A minibinder against an N-acetyltransferase domain-containing protein

The starting design is a 65-residue, three-helix minibinder that lays its third helix and tail across an N-acetyltransferase domain-containing protein from Bacilli. Every structure and every effect on binding described here comes from computation, not experiment.

Target: MLNNRIAEKVDYTNVIDIWDRSVKATHHFLSEEDKDFYQNIIPNFFEEVELMLWYDDEALIGFSGVDGQELVMLFLDPQFIGKHYGTRIIDWLKMNRNINSIDVNEQNENALKFYLKQGFEIDSRSEKDGFDKPYPILHLKNISV

Starting design: MSEEEKERKELVELLEQMADHMLGEAAAELRAFIKDPDTSIEELRERVKKLMKEIFKLLNDLNFQ

Predicted structure:
Amino acid sequence: MLNNRIAEKVDYTNVIDIWDRSVKATHHFLSEEDKDFYQNIIPNFFEEVELMLWYDDEALIGFSGVDGQELVMLFLDPQFIGKHYGTRIIDWLKMNRNINSIDVNEQNENALKFYLKQGFEIDSRSEKDGFDKPYPILHLKNISV
Amino acid sequence: MSEEEKERKELVELLEQMADHMLGEAAAELRAFIKDPDTSIEELRERVKKLMKEIFKLLNDLNFQ
């Protein structure tokens, strides 16, 4: 049964481990230096969002981060990708947290297709990210009409 | 050193590390923001939060198929 709880500081090591496995499986373009940098700084963000752990019974499958109505992060342990957990988590967050916005890198076609399938629409585009790197960002909204 | 001064030093150190990974005018703007004596600790916290969100936008390329 899919269930969730708010992460506590004792959980942060598990969150970082999932993040690391996920990034290694999907982000071949990142240098080890960048990966180490991100890994060292992302824990500073865990207290700034509603960080939730997701379980199927006793199995920790992933985590999410929400700030207001923005879905800031969603990561699954690679062994649970392709089993519809992402869809089930998004449906729960839409219903129980009223999430209505997600930002995604335009070049990340798989994530973009996934969020469009979940009912998000492209609202606007930024040509560069907040680090002024040439990574276009699509700003997605779940605006029901 | 007070707790506020300690927290401010930690936030500044983190933001300087982020600036080292920025391109162009973004790095210069961030360093000027950090050095401005009128920048509050709350403004430093919010800038860290904003830049952390930018990192996750790049990293959200998981395949959920």

On helix 3, the binder's M52, I55 and F56 cover a hydrophobic patch that includes target I41, I42 and F45, while its K53 and K57 form salt bridges. Helix 1 rests against target F37, and the tail reaches target L74, L76 and F114. Each design below modifies the best so far, called the incumbent. Residues belong to the binder unless marked as the target's.

Q: If the starting design acquires L23->E and F64->Q, which way does binding move?

A: Probably nowhere; the prediction is flat. In the loop after helix 1, E23 keeps the backbone hydrogen bond to target F131 but leaves target D132. In the tail, polar Q64 gives up target L74 and L76, retaining target F114. The starting design stays.

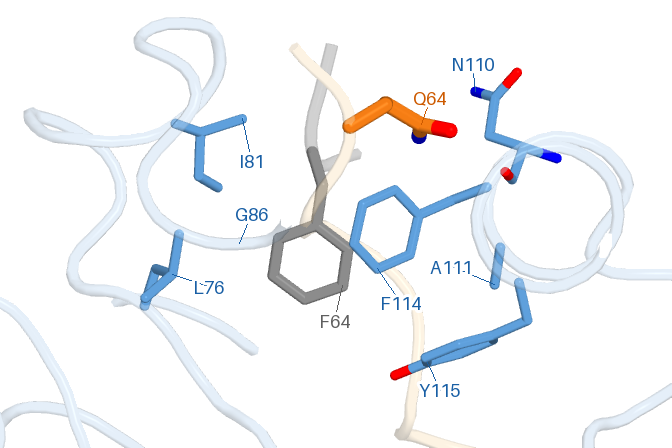
F64->Q near target L76, F114 and Y115, with the old side chain gray, the new one orange and target residues blue. These views use one predicted model apiece and draw its polar contacts as dashes; the text goes by what most predictions agree on, which may be fewer bonds.

Q: Would you expect M52->F to loosen the binder's hold?

A: No, the predicted hold is about the same. The ring covers target I41, I42 and F45 as methionine does and adds target N44, so either hydrophobic side chain seems adequate. M52 stays.

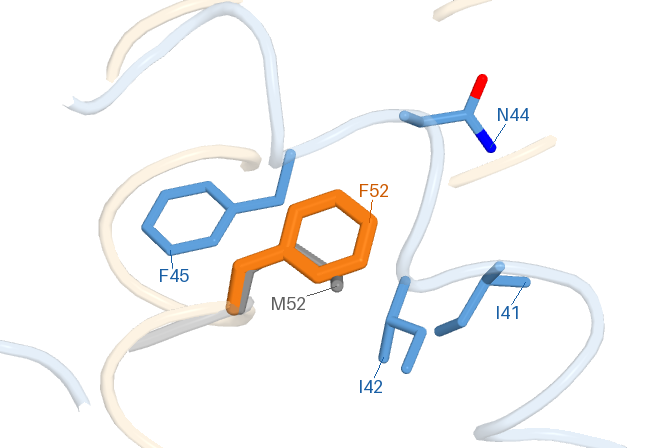
M52->F beside target I41, I42, N44 and F45.

Q: Is it true that A26->Y with F64->L leaves binding unaffected?

A: Yes, essentially, as modelled. On helix 2, Y26 extends beyond target D132 to target G130 and F131. L64 keeps phenylalanine's partners and adds target Y115. The extra contacts bring no clear benefit, and neither substitution is kept.

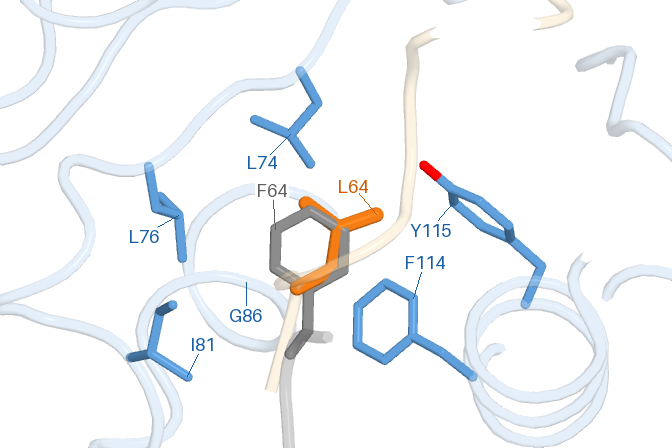
F64->L among target L74, L76, F114 and Y115.

Q: Is binding increased, decreased or unchanged by L58->V with F64->L?

A: Increased, by prediction. At the end of helix 3, the smaller V58 trades target F29 for target D129 while staying on target Y135. L64 touches target L74 and F114 but leaves target L76. This design cannot separate their contributions, and both enter the new incumbent.

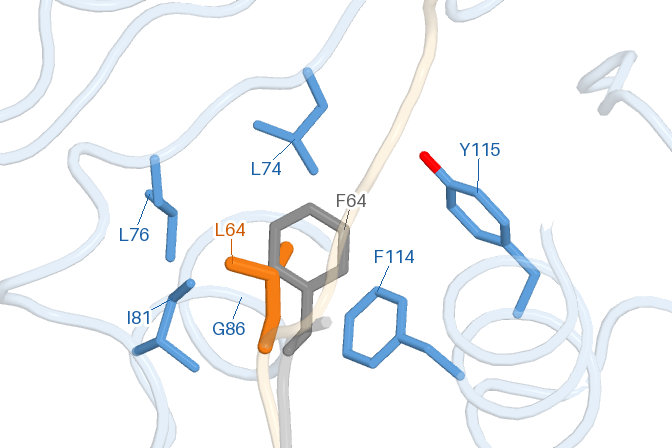
F64->L with target L74, L76, G86 and F114.

Q: Suppose the incumbent acquires L62->E. Where does binding go?

A: Upward, the prediction says. In the incumbent's tail, L62 only grazes target N108, N110 and A111, whereas E62 settles against target T26 and N108. Glutamate plausibly suits these polar neighbours better. V58 also gains a backbone hydrogen bond to target N105, though L59 loses one to target H27. E62 is carried forward.

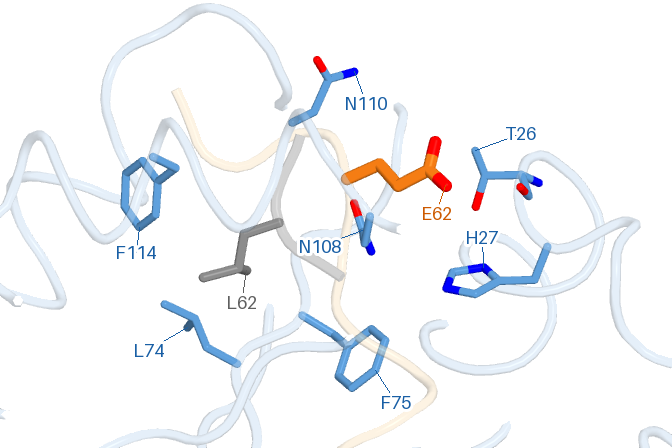
L62->E near target T26, H27 and N108.

Q: Should L23->E with A26->F loosen the hold?

A: Yes, the modelled hold loosens. E23 loses the backbone hydrogen bond to target F131 and leucine's packing against target D132 and K133. F26 spreads onto target G130 and F131 but forfeits a backbone hydrogen bond to target D132. Together they may unseat the loop, and both are discarded.

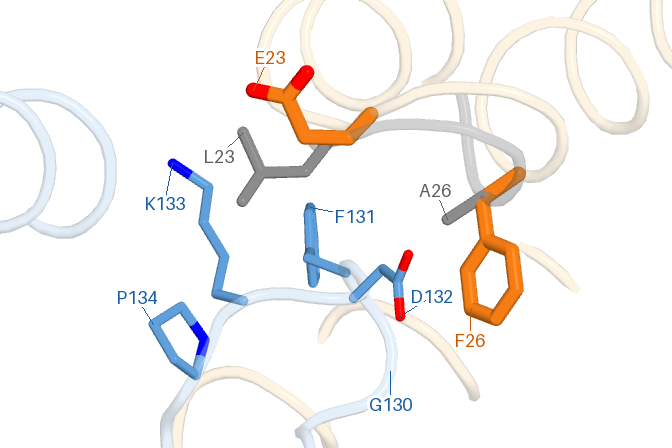
A26->F and L23->E beside target G130, F131, D132 and K133.

Q: Would the reversal V58->L leave binding unaffected?

A: No, predicted binding drops. Leucine adds target L30 and Y38 but loses target D129 and the backbone hydrogen bond to target N105. The compact valine probably lets the backbone sit better, which suggests it contributes to the earlier paired gain. V58 stays.

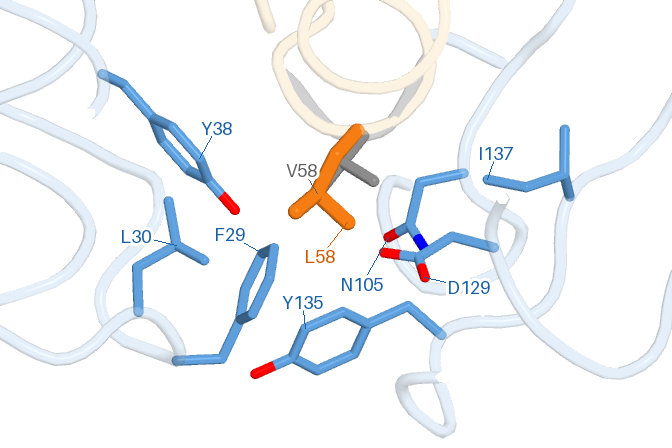
V58->L among target F29, L30, N105, D129 and Y135.

Q: How would you classify the effect of K57->E on binding?

A: Decreased, as computed. On helix 3, K57 forms a salt bridge with target D103. Glutamate keeps the packing and backbone hydrogen bond but puts negative charge near target E70 and D103, so repulsion likely replaces attraction. K57 stays.

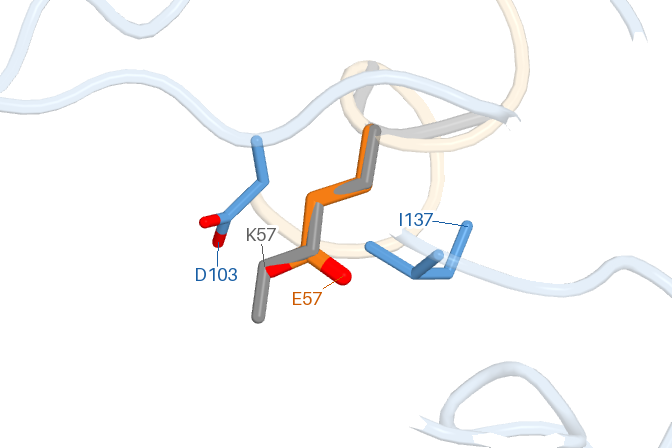
K57->E beside target D103 and I137.

Q: If the incumbent takes L14->I, which way does binding move?

A: It is predicted to stay level. Both isomers reach from helix 1 to target I41 and N44, so branching seems to matter little here, even though I55 loses touch with target I41. L14 stays.

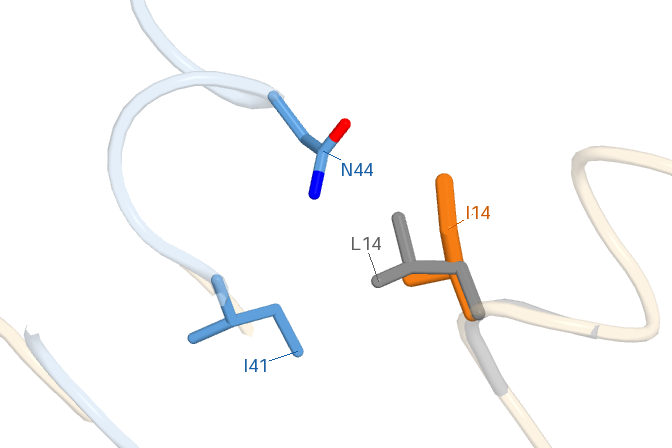
L14->I beside target I41 and N44.

Q: Would you expect D61->R to loosen the hold?

A: Yes, it loosens in the prediction. In the tail, D61 lies against target F75 and hydrogen-bonds to target S22 and the backbone of target L76. The long, positive arginine loses all this and merely brushes target T26, N108 and A111. A short hydrogen-bond acceptor seems to fit better, and D61 stays.

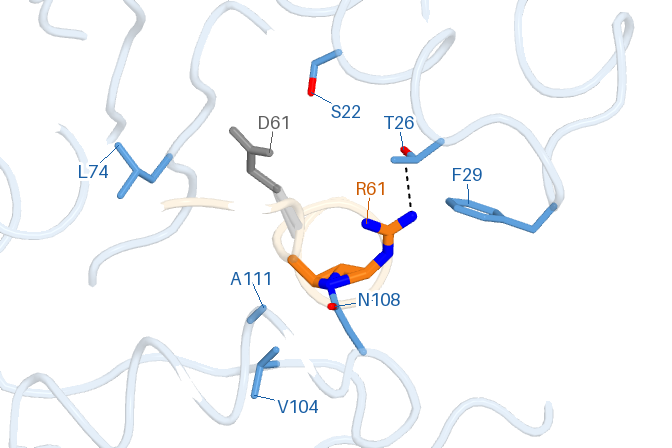
D61->R near target S22, T26, N108 and A111.

Q: Is it true that H21->R with L64->Q leaves binding unaffected?

A: No, computed binding falls. On helix 1, R21 adds a salt bridge to target D34. However, the incumbent's L64 nestles among target L74, L76, F114 and Y115, with a backbone hydrogen bond to target G86, while Q64 only skims target F114. Losing that hydrophobic anchor may outweigh the new bridge. The pair is dropped.

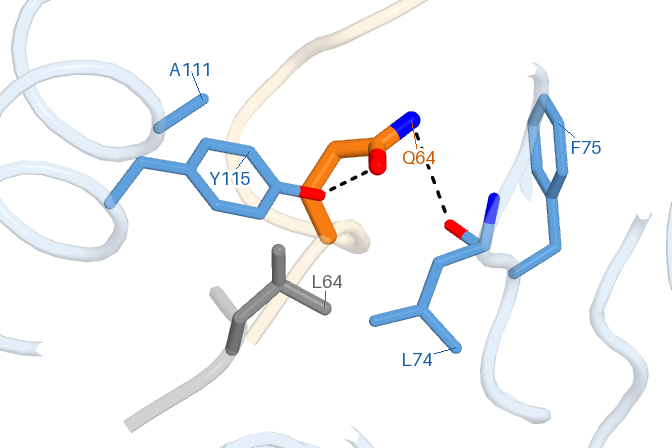
L64->Q near target L74, F75, A111 and Y115, with the old binder overlaid on the new pose.

Q: Is binding increased, decreased or unchanged by K57->I with L64->F?

A: Sharply decreased, by prediction. I57 still touches target D103 and I137 but loses the salt bridge, along with the backbone hydrogen bond to target N105. F64 keeps leucine's hydrophobic partners but not the backbone hydrogen bond to target G86. Either loss could matter, and the incumbent stands.

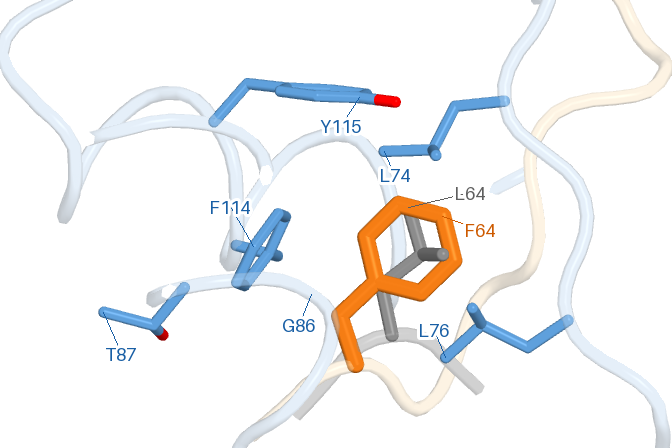
L64->F among target L74, L76, G86, F114 and Y115.

Q: Suppose the incumbent acquires F56->E. Where does binding go?

A: Downward, as modelled. From helix 3, F56 contacts target I42, F45, V72, M73 and F75. Glutamate loses target V72 and F75, and placing its charge in this oily patch is probably costly. F56 stays.

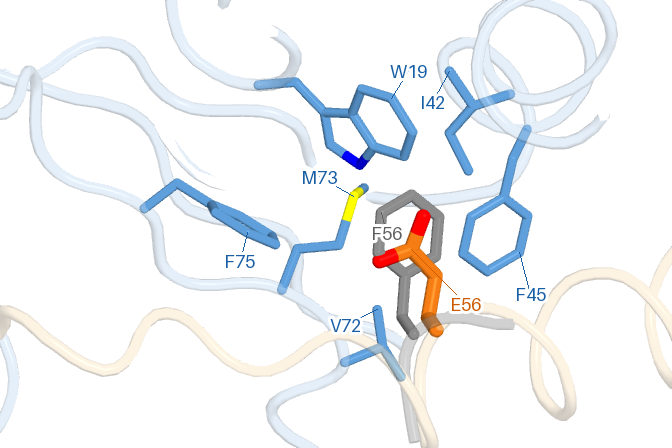
F56->E among target I42, F45, V72, M73 and F75.

Q: Should F56->Y loosen the hold?

A: Yes, the predicted hold weakens. Tyrosine keeps all of phenylalanine's partners, so those contacts do not explain the result. Its hydroxyl may be awkward to bury, and nearby V58 loses its backbone hydrogen bond to target N105. F56 stays again.

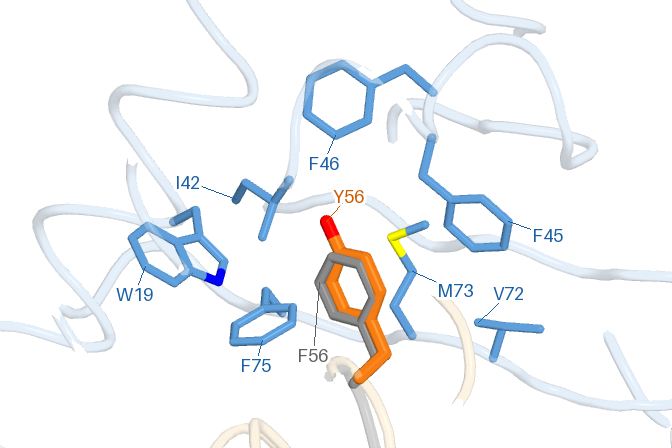
F56->Y among target W19, I42, F45, M73 and F75.

Q: Would H21->R alone leave binding unaffected?

A: No, predicted binding rises. Arginine keeps histidine's contact with target F37 and exchanges a backbone hydrogen bond to target K133 for a salt bridge to target D34. Its reach and charge likely explain the gain, which also points to L64->Q as the liability in the earlier pair. R21 joins the incumbent.

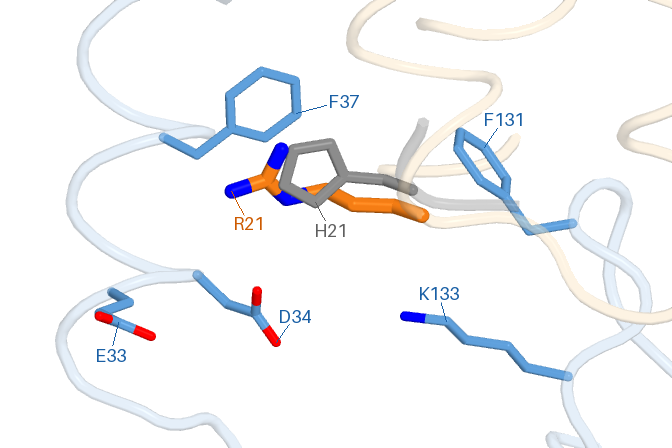
H21->R near target D34, F37 and K133.

Q: How would you classify the effect of E62->L with L64->I on binding?

A: Decreased, as computed. L62 adds target H27 and N108 to the contact with target T26, but reverses an earlier favorable substitution. I64, branched closer to the backbone, loses target L76 and the hydrogen bond to target G86. Both may contribute, and neither is kept.

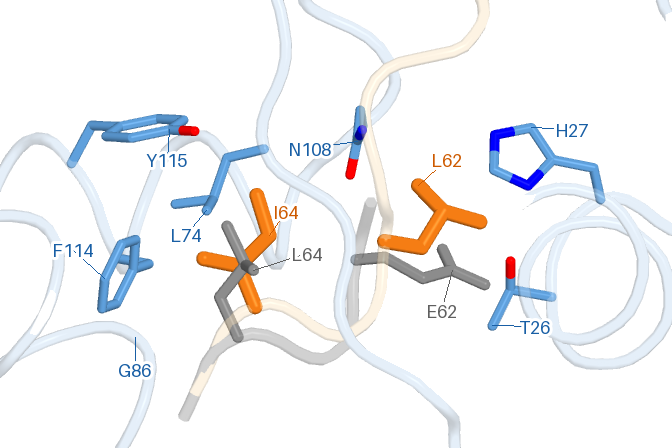
L64->I and E62->L near target T26, H27, L74, G86 and F114.

Q: If the incumbent takes N60->P, which way does binding move?

A: Steeply downward, the prediction says. Just past helix 3, N60 hydrogen-bonds to the backbone of target D103 and N105, while its own backbone bonds to target H27 and N108. Of these bonds, proline keeps only the one to target H27. Its rigid ring, with no side-chain amide or backbone NH, apparently cannot sustain the network. N60 stays.

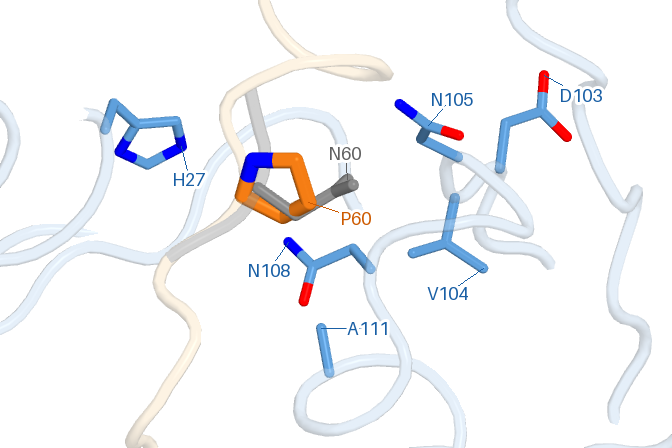
N60->P near target H27, D103, N105 and N108.

Q: Would you expect K53->L with V58->W to loosen the hold?

A: Yes, the modelled hold loosens greatly. L53 still lies against target F45 and V72 but cannot form lysine's salt bridges to target D67 and E70. Bulky W58 touches target L30 and Y135, losing target F29 and D129 and the backbone hydrogen bond to target N105. Their shares of the loss are unresolved, and both are discarded.

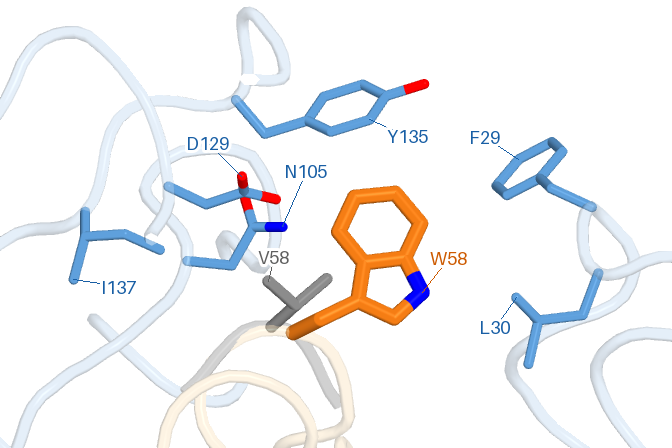
V58->W among target F29, L30, N105, D129 and Y135.

The best design overall carries H21->R, L58->V, L62->E and F64->L. It is predicted to bind far better than the start, and its interface is modelled with confidence.

Final design: MSEEEKERKELVELLEQMADRMLGEAAAELRAFIKDPDTSIEELRERVKKLMKEIFKVLNDENLQ

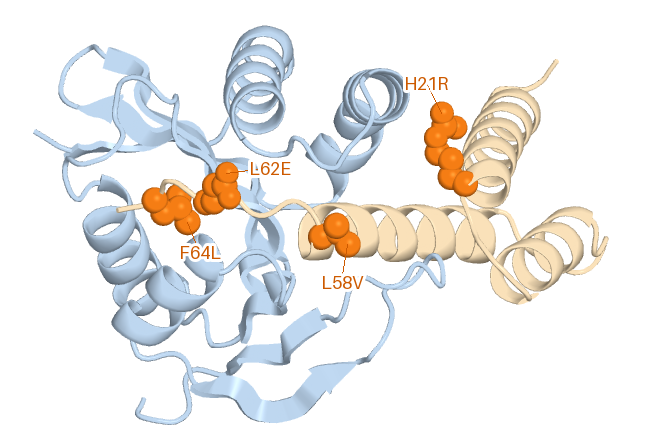
The final complex, with the target pale blue, the binder pale orange and the side chains that differ from the start as orange spheres.

The predictions favor a hydrophobic face on helix 3 bordered by positive charges. Phenylalanine suits position 56, against target I42, F45 and F75. Lysines at 53 and 57 meet target D67, E70 and D103, and arginine at 21 on helix 1 reaches target D34. Position 58 does best with compact valine, while positions 14 and 52 tolerate the hydrophobic alternatives tried.

In the tail, the predictions favor short hydrogen-bonding side chains at N60 and D61, glutamate at 62 beside target T26, and leucine at 64 against target L74, L76 and F114, though position 64 is only ever changed alongside another. They argue against polar groups at 56, loss of the lysine charges, extra bulk at 58, proline at 60 and arginine at 61. Added packing rarely appears to repay a lost salt bridge or backbone hydrogen bond.